# Fitting a nanobody to a Roadblock/LAMTOR2 domain

How can one binder suit a surface where acidic side chains lie beside greasy ones and exposed backbone? Charges need partners, hydrocarbon needs cover, and backbone needs hydrogen bonds. This site belongs to a Roadblock/LAMTOR2 domain-containing protein from a Thermoproteota archaeon.

Target sequence: MFREVSLSERLERLLKLLTNDCPNVEAAALVSTDGLIMASALNGDADEDKVAAMSAALLSVAEKIGRELGRGDFEAAIVRGSEGLAIVTPVDSEALLVVLAGKRSRLGLILYEMKHVSNMLKQELKGVQPL

Starting nanobody: QVQLVETGGGLVQAGGSLRLSCATSGFTVSSARSGWYRQAPGKERELVASIARGGKTYYADSVKGRFTISRDNAKNTISLEMNSLKPDDTAVYYCNILIFGRGVYENWGQGTQVTVSS

A model of the two together, with the target as the first chain:
């Protein structure tokens, strides 16, 4: 109606900045805090619904830990496994950015790029676009 | 299917009040992020206020303290109570929703004119 490309497509394009430009990032997703996939850039056969549901569950525990143990507001949750990283960071009060990265990933670089993309995703979700 | 209809606009003197209402249908209003936007002639559309699915609100600095967004789940309406209106508040006001499901769905109303005379 007012744009050539849907909001979902614009969100997917932003997620692809992570999978295309950040070494070892295998998947990126935008997920609602209640566990619904909003947009994704997944390489291969990753299960979007599983990524979304597990990310929301991780957020719930991470927020409780932060609050109950005096660590403050949620900024990131990181699972480091033998095959790589799963990283969950906030976009806004209702949305999360999720990244899956392989072995020997550079966490600091990935977090930096995630912050950059998160800011762009946040602006898209505000609906504030030049008209 | 999804429909948004704004009402409550009109002409009001500076210092006055208006209440905008957005009647919604085709979705559960509590499952969507809702907002009010405005666009004055020759200006870009701007976010005025929003309310998250969980009820957290946001207000633009220019309206903070004067405007209140609310949601009535029983009536499927989103409202904007506007107090202490100024000529600079003159604009077409649009309600907007984002529905979170498999993907994100954005919908807009047709707009309602608010004119604040000095």
């Amino acid at each position: 109606m007012f744009r050539e490309v849907s909001l979902s497509e614009r969100l997917e394009r932003l997620l692809k900045l992570l999978t295309n430009d950040c070494p070892n990032v295998e998947a990126a997703a935008l997920v609602s805090t209640d566990g619904l996939i909003m947009a994704s850039a997944l390489n291969g056969d990753a299960d979007e619904d599983k990524v979304a549901a597990m990310s929301a569950a991780l957020l719930s525990v991470a927020e409780k830990i932060g609050r109950e143990l005096g660590r403050g507001d949620f900024e990131a949750a990181i699972v480091r496994g033998s095959e790589g990283l799963a990283i969950v960071t906030p976009v806004d009060s209702e949305a999360l950015l999720v990244v899956l990265a392989g072995k020997r990933s550079r966490l600091g670089l990935i977090l930096y790029e995630m912050k950059h993309v998160s800011n762009m995703l946040k602006q898209e979700l505000k609906g504030v676009q030049p008209l | 299917q999804v429909q948004l209809v704004e009402t409550g606009g009109g002409l009001v003197q500076a210092g006055g009040s208006l209440r905008l209402s957005c009647a919604t249908s085709g979705f559960t209003v509590s499952s969507a992020r809702s907002g009010w936007y405005r666009q004055a002639p020759g200006k870009e559309r701007e976010l005025v206020a929003s309310i998250a699915r969980g009820g957290k609100t946001y207000y633009a600095d220019s309206v903070k303290g004067r405007f209140t967004i609310s949601r009535d789940n029983a009536k499927n309406t989103i409202s904007l109570e506007m107090n202490s209106l100024k000529p600079d508040d003159t604009a077409v006001y649009y309600c907007n929703i984002l529905i979170f499901g498999r993907g994100v769905y954005e919908n807009w109303g047709q707009g309602t004119q608010v004119t604040v005379s000095s």

All structures and outcomes here are computed predictions, with no affinity measured. Numbering is sequential along each chain, not by an antibody scheme. Each variant is built from, and compared with, the best design so far, called the incumbent.

## 1. Position 33

What happens on changing the binder's arginine 33 to histidine, in CDR1?

Result: The variant is far less likely to bind, by the model. Arg33 forms salt bridges with target Asp92 and Glu94 and hydrogen-bonds to the target's Leu125 backbone. With histidine, no reliable complex emerges. Shorter and mostly uncharged, it probably cannot serve this acidic pair.

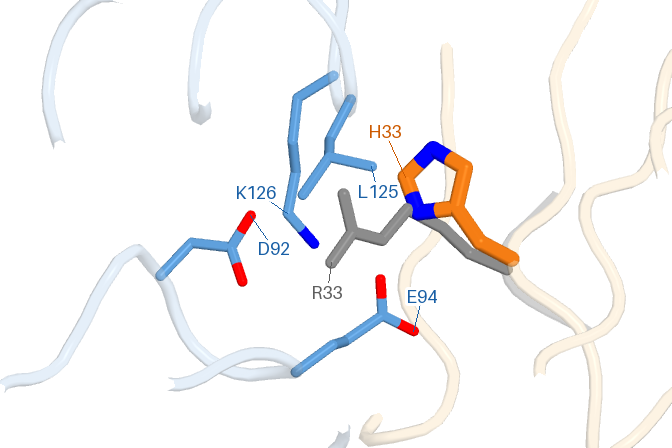
Arginine 33 to histidine near target Asp92, Glu94 and Leu125, with the old side chain gray, the new orange and target residues blue. Dashes in these pictures mark polar contacts in a single prediction; the discussion ignores those that don't recur across predictions.

## 2. Positions 33 and 52

How does the binder fare with arginine 33 to tyrosine and, in CDR2, alanine 52 to tyrosine?

Result: By the model, binding becomes far less likely, and the binder's placement is uncertain. Ala52 lies against target Glu94, one of Arg33's partners. Losing the positive charge is a plausible cause, though the two replacements are not separated here.

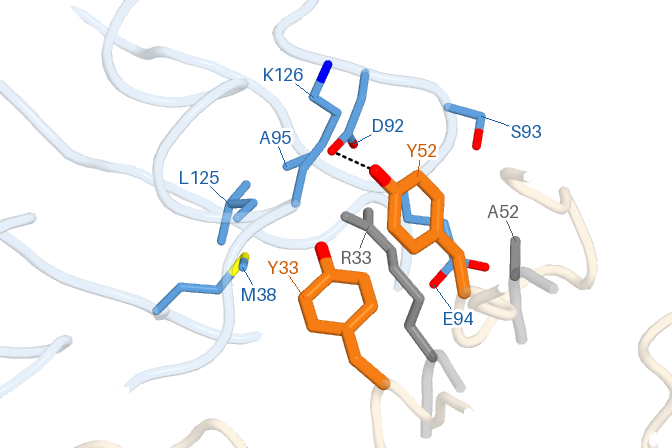
Arginine 33 to tyrosine and alanine 52 to tyrosine near target Asp92, Glu94 and Leu125.

## 3. Positions 102 and 105

What follows from arginine 102 to glycine with tyrosine 105 to threonine, both in CDR3?

Result: This variant is more likely to bind, by the model, and becomes the incumbent. Arg102's salt bridges to target Glu48 and Asp49 disappear, but binder Gly101 and Gly102 gain backbone hydrogen bonds with the target's Ile37 backbone. Glycine's flexibility may let the loop settle closer. Position 105 has no consistent contact either way, yet its replacement could contribute.

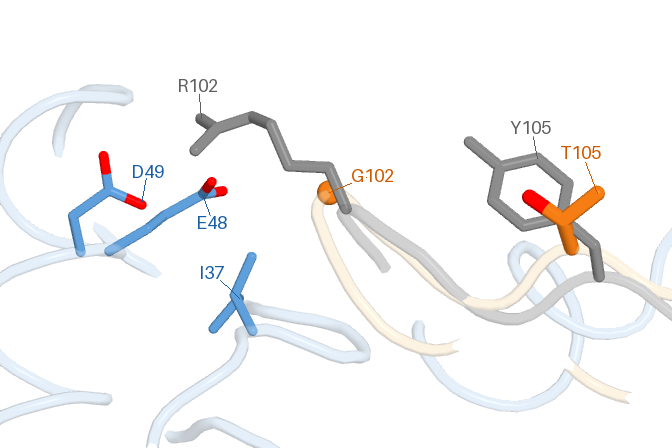
Arginine 102 to glycine and tyrosine 105 to threonine, with target Ile37, Glu48 and Asp49.

## 4. Positions 100 and 102

What does CDR3 make of phenylalanine 100 to tyrosine plus glycine 102 to lysine?

Result: The model rates binding far less likely. Phe100 rests on target Met38 and Glu94, whereas Tyr100 rests on Ser32, Leu36 and Met38. Lys102 only grazes target Ile37, losing the backbone bond. Binder Glu106 gains a hydrogen bond to the target's Leu7 backbone, but binder Arg53 loses its bridge to Glu94 and binder Val104 leaves Met38. Either replacement might be shifting the loop.

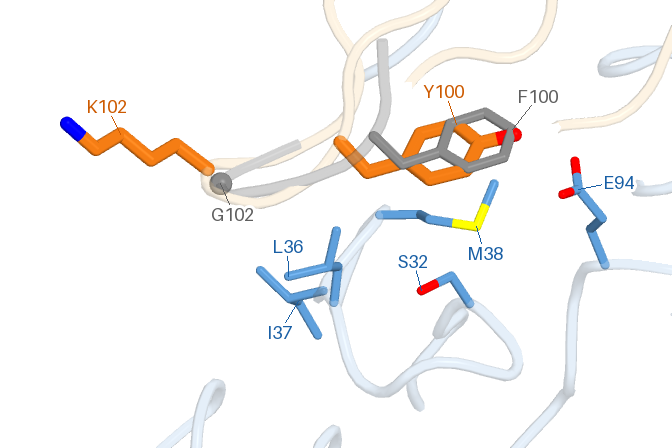
Phenylalanine 100 to tyrosine and glycine 102 to lysine near target Ser32, Leu36, Ile37, Met38 and Glu94.

## 5. Position 52

What does alanine 52 to tyrosine do alone?

Result: It makes binding more likely, by the model, so Tyr52 joins the incumbent. Both side chains lie against target Glu94, but the ring presumably covers more surface than a methyl group. This points to the Arg33 replacement as variant 2's problem, although CDR3 has changed since.

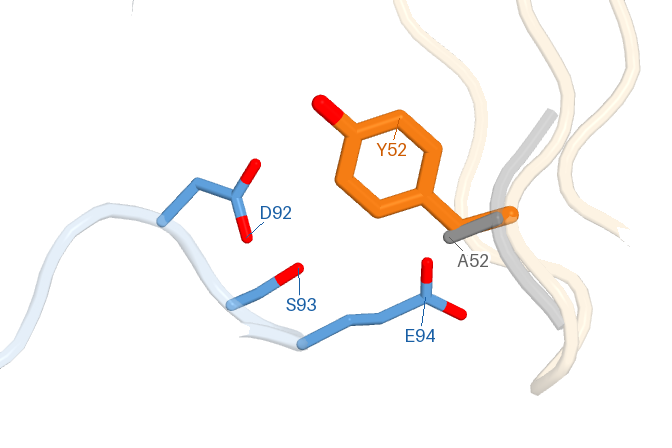
Alanine 52 to tyrosine beside target Asp92, Ser93 and Glu94.

## 6. Position 58

What is the effect of tyrosine 58 to asparagine, in CDR2?

Result: The variant is about as likely to bind, by the model, and the incumbent stays. Tyr58 merely brushes target Ser93, and Asn58 has no lasting contact, while binder Arg33 gains packing against target Glu94. The ring appears to contribute little in this design.

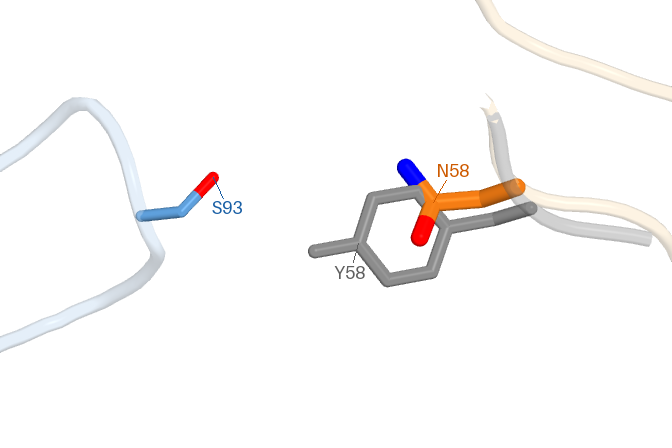
Tyrosine 58 to asparagine near target Ser93.

## 7. Positions 31 and 56

What comes of serine 31 to lysine in CDR1 with lysine 56 to tyrosine in CDR2?

Result: Binding is more likely, by the model, and both replacements carry forward. Their own contacts do not explain why: position 31 still has no stable partner, and position 56 still skims target Ser93. Elsewhere, binder Leu47 and Tyr58 now press on target Lys126, and binder Tyr52 reaches target Asp92, suggesting an indirect improvement in fit.

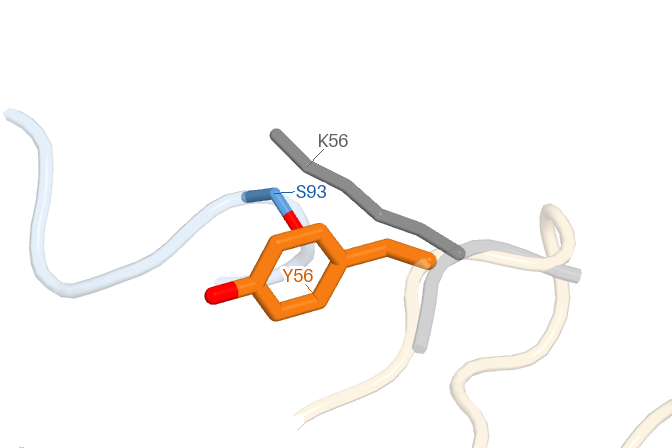
Lysine 56 to tyrosine near target Ser93.

## 8. Positions 100 and 106

How does CDR3 respond to phenylalanine 100 to valine and glutamate 106 to leucine?

Result: The variant is much less likely to bind, by the model, with no dependable binding arrangement. In the incumbent, Phe100 covers target Leu36, Met38 and Glu94. Glu106 lies against target Leu7 and Val128 and hydrogen-bonds to the Leu7 backbone. Valine covers less, and leucine's side chain cannot hydrogen-bond, so either could be responsible.

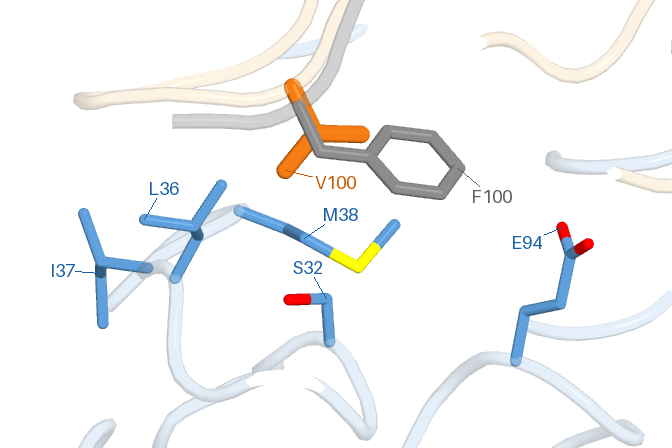
Phenylalanine 100 to valine near target Leu36, Met38 and Glu94.

## 9. Positions 100 and 103

What about phenylalanine 100 to leucine with glycine 103 to tyrosine?

Result: By the model, this pair leaves binding far less likely, and no convincing complex forms. Gly103 bonds backbone to backbone with target Ile37, an approach that a bulky ring may obstruct. Leu100 stays greasy but lacks phenylalanine's flat face for target Leu36 and Met38. The two effects cannot be separated.

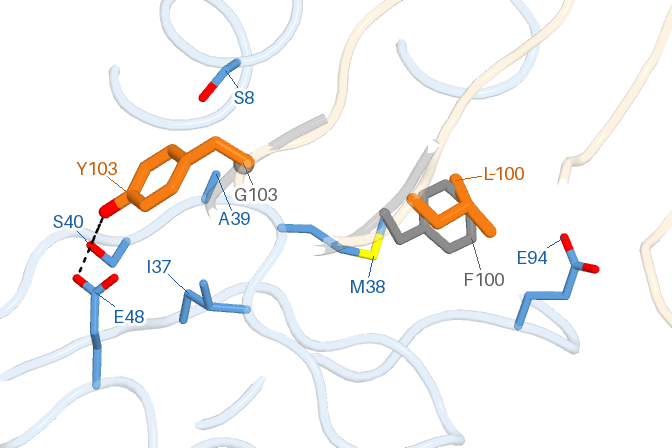
Phenylalanine 100 to leucine and glycine 103 to tyrosine near target Ile37, Met38 and Glu94.

## 10. Positions 58 and 102

What happens with tyrosine 58 to phenylalanine and glycine 102 to arginine?

Result: The model finds this variant less likely to bind. Phe58 keeps the contact with target Lys126. Arg102 keeps the backbone bond to target Ile37 and adds a salt bridge to target Asp49, but binder Val104 loses its backbone bond to target Met38. The bridge may come at the expense of the loop's fit, though the missing hydroxyl at 58 could also matter.

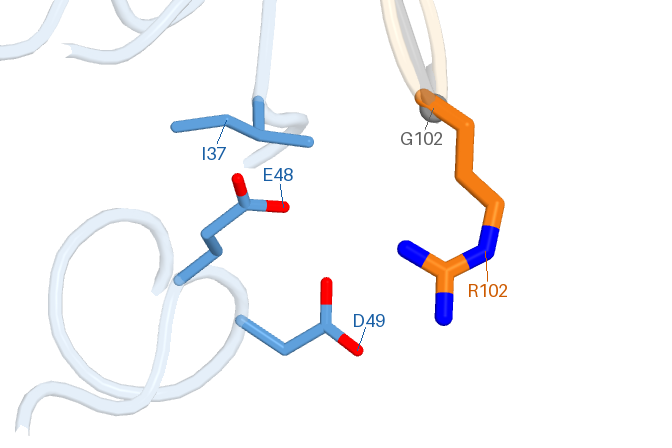
Glycine 102 to arginine near target Ile37, Glu48 and Asp49.

## 11. Positions 58 and 102

How does tyrosine 58 to asparagine fare alongside glycine 102 to leucine?

Result: Binding becomes far less likely, by the model. Asn58 scarcely reaches target Lys126, and Leu102 makes only glancing contact with target Ile37, without glycine's backbone bond. Asparagine made little difference in variant 6, but Tyr58 has since gained its Lys126 contact, so both losses may count.

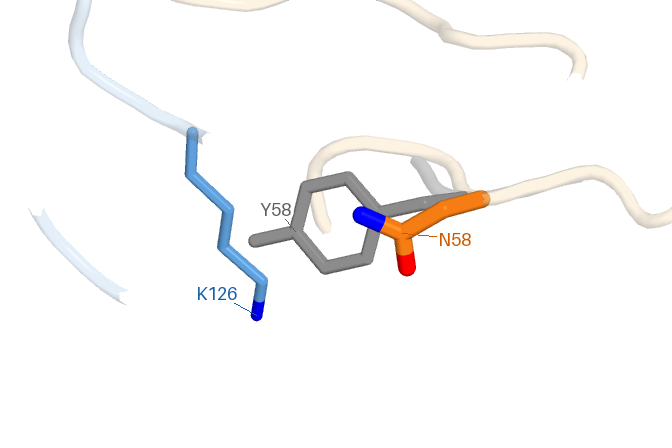
Tyrosine 58 to asparagine near target Lys126.

## 12. Positions 33 and 58

What follows from arginine 33 to phenylalanine with tyrosine 58 to asparagine?

Result: This variant is far less likely to bind, by the model, which cannot place it with confidence. Phenylalanine offers no charge to target Asp92 and Glu94, and the ring against target Lys126 is gone too. As with histidine and tyrosine at 33, the missing salt bridges are the likely explanation, though Asn58 may contribute.

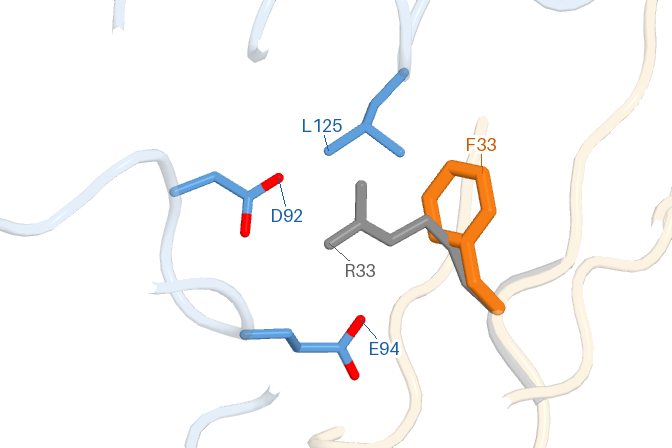
Arginine 33 to phenylalanine, laid onto the earlier design's pose, near target Asp92, Glu94 and Leu125.

## 13. Positions 52 and 102

What is the effect of tyrosine 52 to alanine with glycine 102 to arginine?

Result: By the model, binding is less likely. Ala52 keeps contact with target Glu94 but not Asp92. Arg102 retains the backbone bond to target Ile37, yet binder Val104 again loses its bond to target Met38. That loss recurs with variant 10's shared replacement, suggesting that arginine disturbs the loop, while variant 5 argues that the ring at 52 matters too.

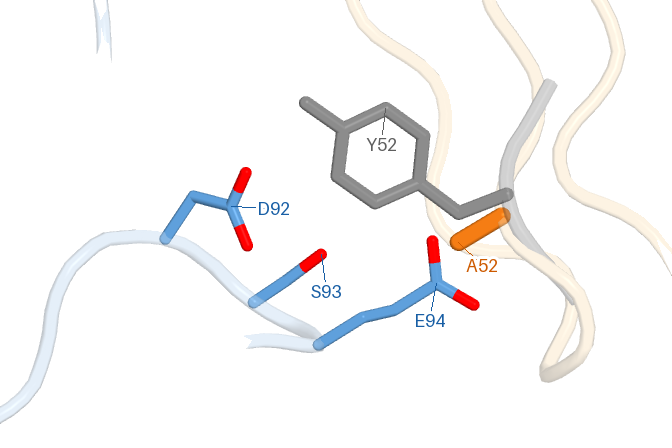
Tyrosine 52 to alanine beside target Asp92, Ser93 and Glu94.

## 14. Positions 98 and 104

What do leucine 98 to alanine and valine 104 to asparagine do in CDR3?

Result: They make binding far less likely, by the model, and leave the complex poorly defined. Leu98 contacts target Leu7 and Val128. Val104 nestles against target Leu7, Leu11 and Met38, with backbone hydrogen bonds to Ser8 and Met38. Shrinking one side chain and making the other polar probably leaves this greasy patch poorly covered.

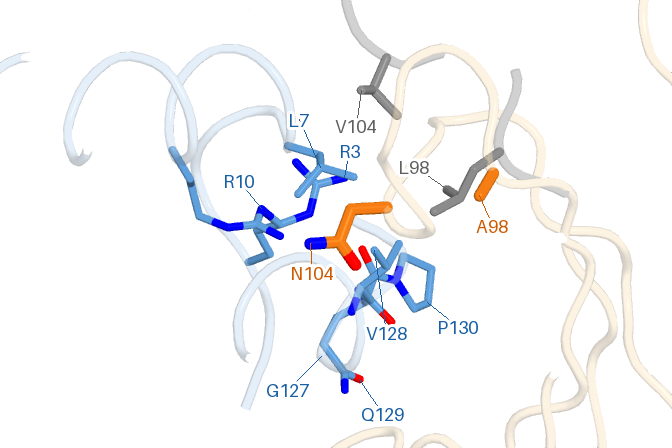
Leucine 98 to alanine and valine 104 to asparagine, laid onto the earlier design's pose, near target Leu7 and Val128.

## 15. Positions 53 and 100

What comes of arginine 53 to leucine in CDR2 with phenylalanine 100 to isoleucine?

Result: The model judges binding far less likely and yields no trustworthy placement. Arg53 forms salt bridges with target Asp34 and Glu94, which leucine cannot do. Isoleucine removes the ring lying over target Leu36 and Met38. Either loss could account for the drop.

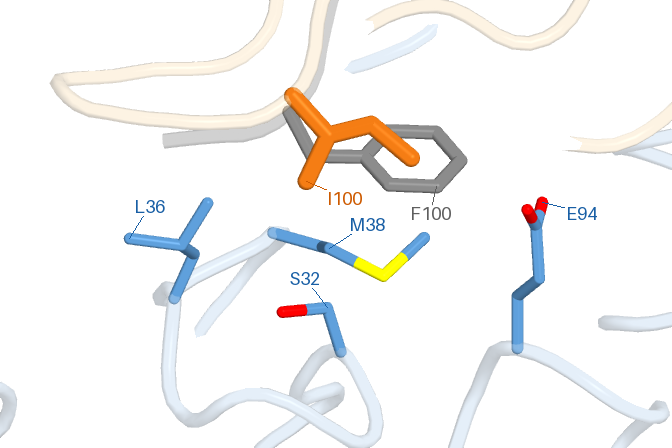
Phenylalanine 100 to isoleucine, laid onto the earlier design's pose, near target Leu36, Met38 and Glu94.

## What the target wants

Variant 7 is the overall best, far more likely to bind than the start, by the model, and with a confidently predicted interface. It carries the replacements Lys31, Tyr52, Tyr56, Gly102 and Thr105.

Final nanobody: QVQLVETGGGLVQAGGSLRLSCATSGFTVSKARSGWYRQAPGKERELVASIYRGGYTYYADSVKGRFTISRDNAKNTISLEMNSLKPDDTAVYYCNILIFGGGVTENWGQGTQVTVSS

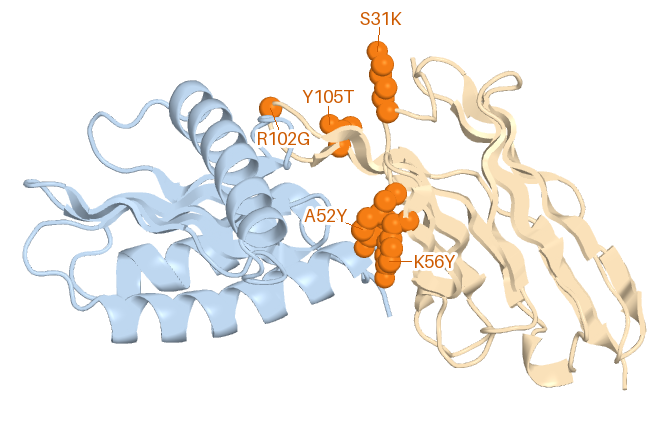
The final complex, with the target pale blue, the binder pale orange and side chains that differ from the start as orange spheres.

The predictions favor arginines at binder positions 33 and 53, facing the target's acidic Asp34, Asp92 and Glu94, with tyrosine at 52 alongside. They favor hydrophobic Leu98, Phe100 and Val104 over the target's Leu7, Leu11, Leu36, Met38 and Val128, and glycines at 101 to 103 pairing with its Ile37 backbone. Binder Tyr37, Leu47, Tyr58, Glu106 and Trp108 extend the interface along target Lys126 to Pro130.

The predictions argue against removing either arginine, replacing Phe100, thinning the hydrophobic cover or adding side chains at 102 and 103, even for an extra salt bridge. Only the preferences at 33 and 52 have support from single replacements; the others are inferred from paired replacements and modelled contacts.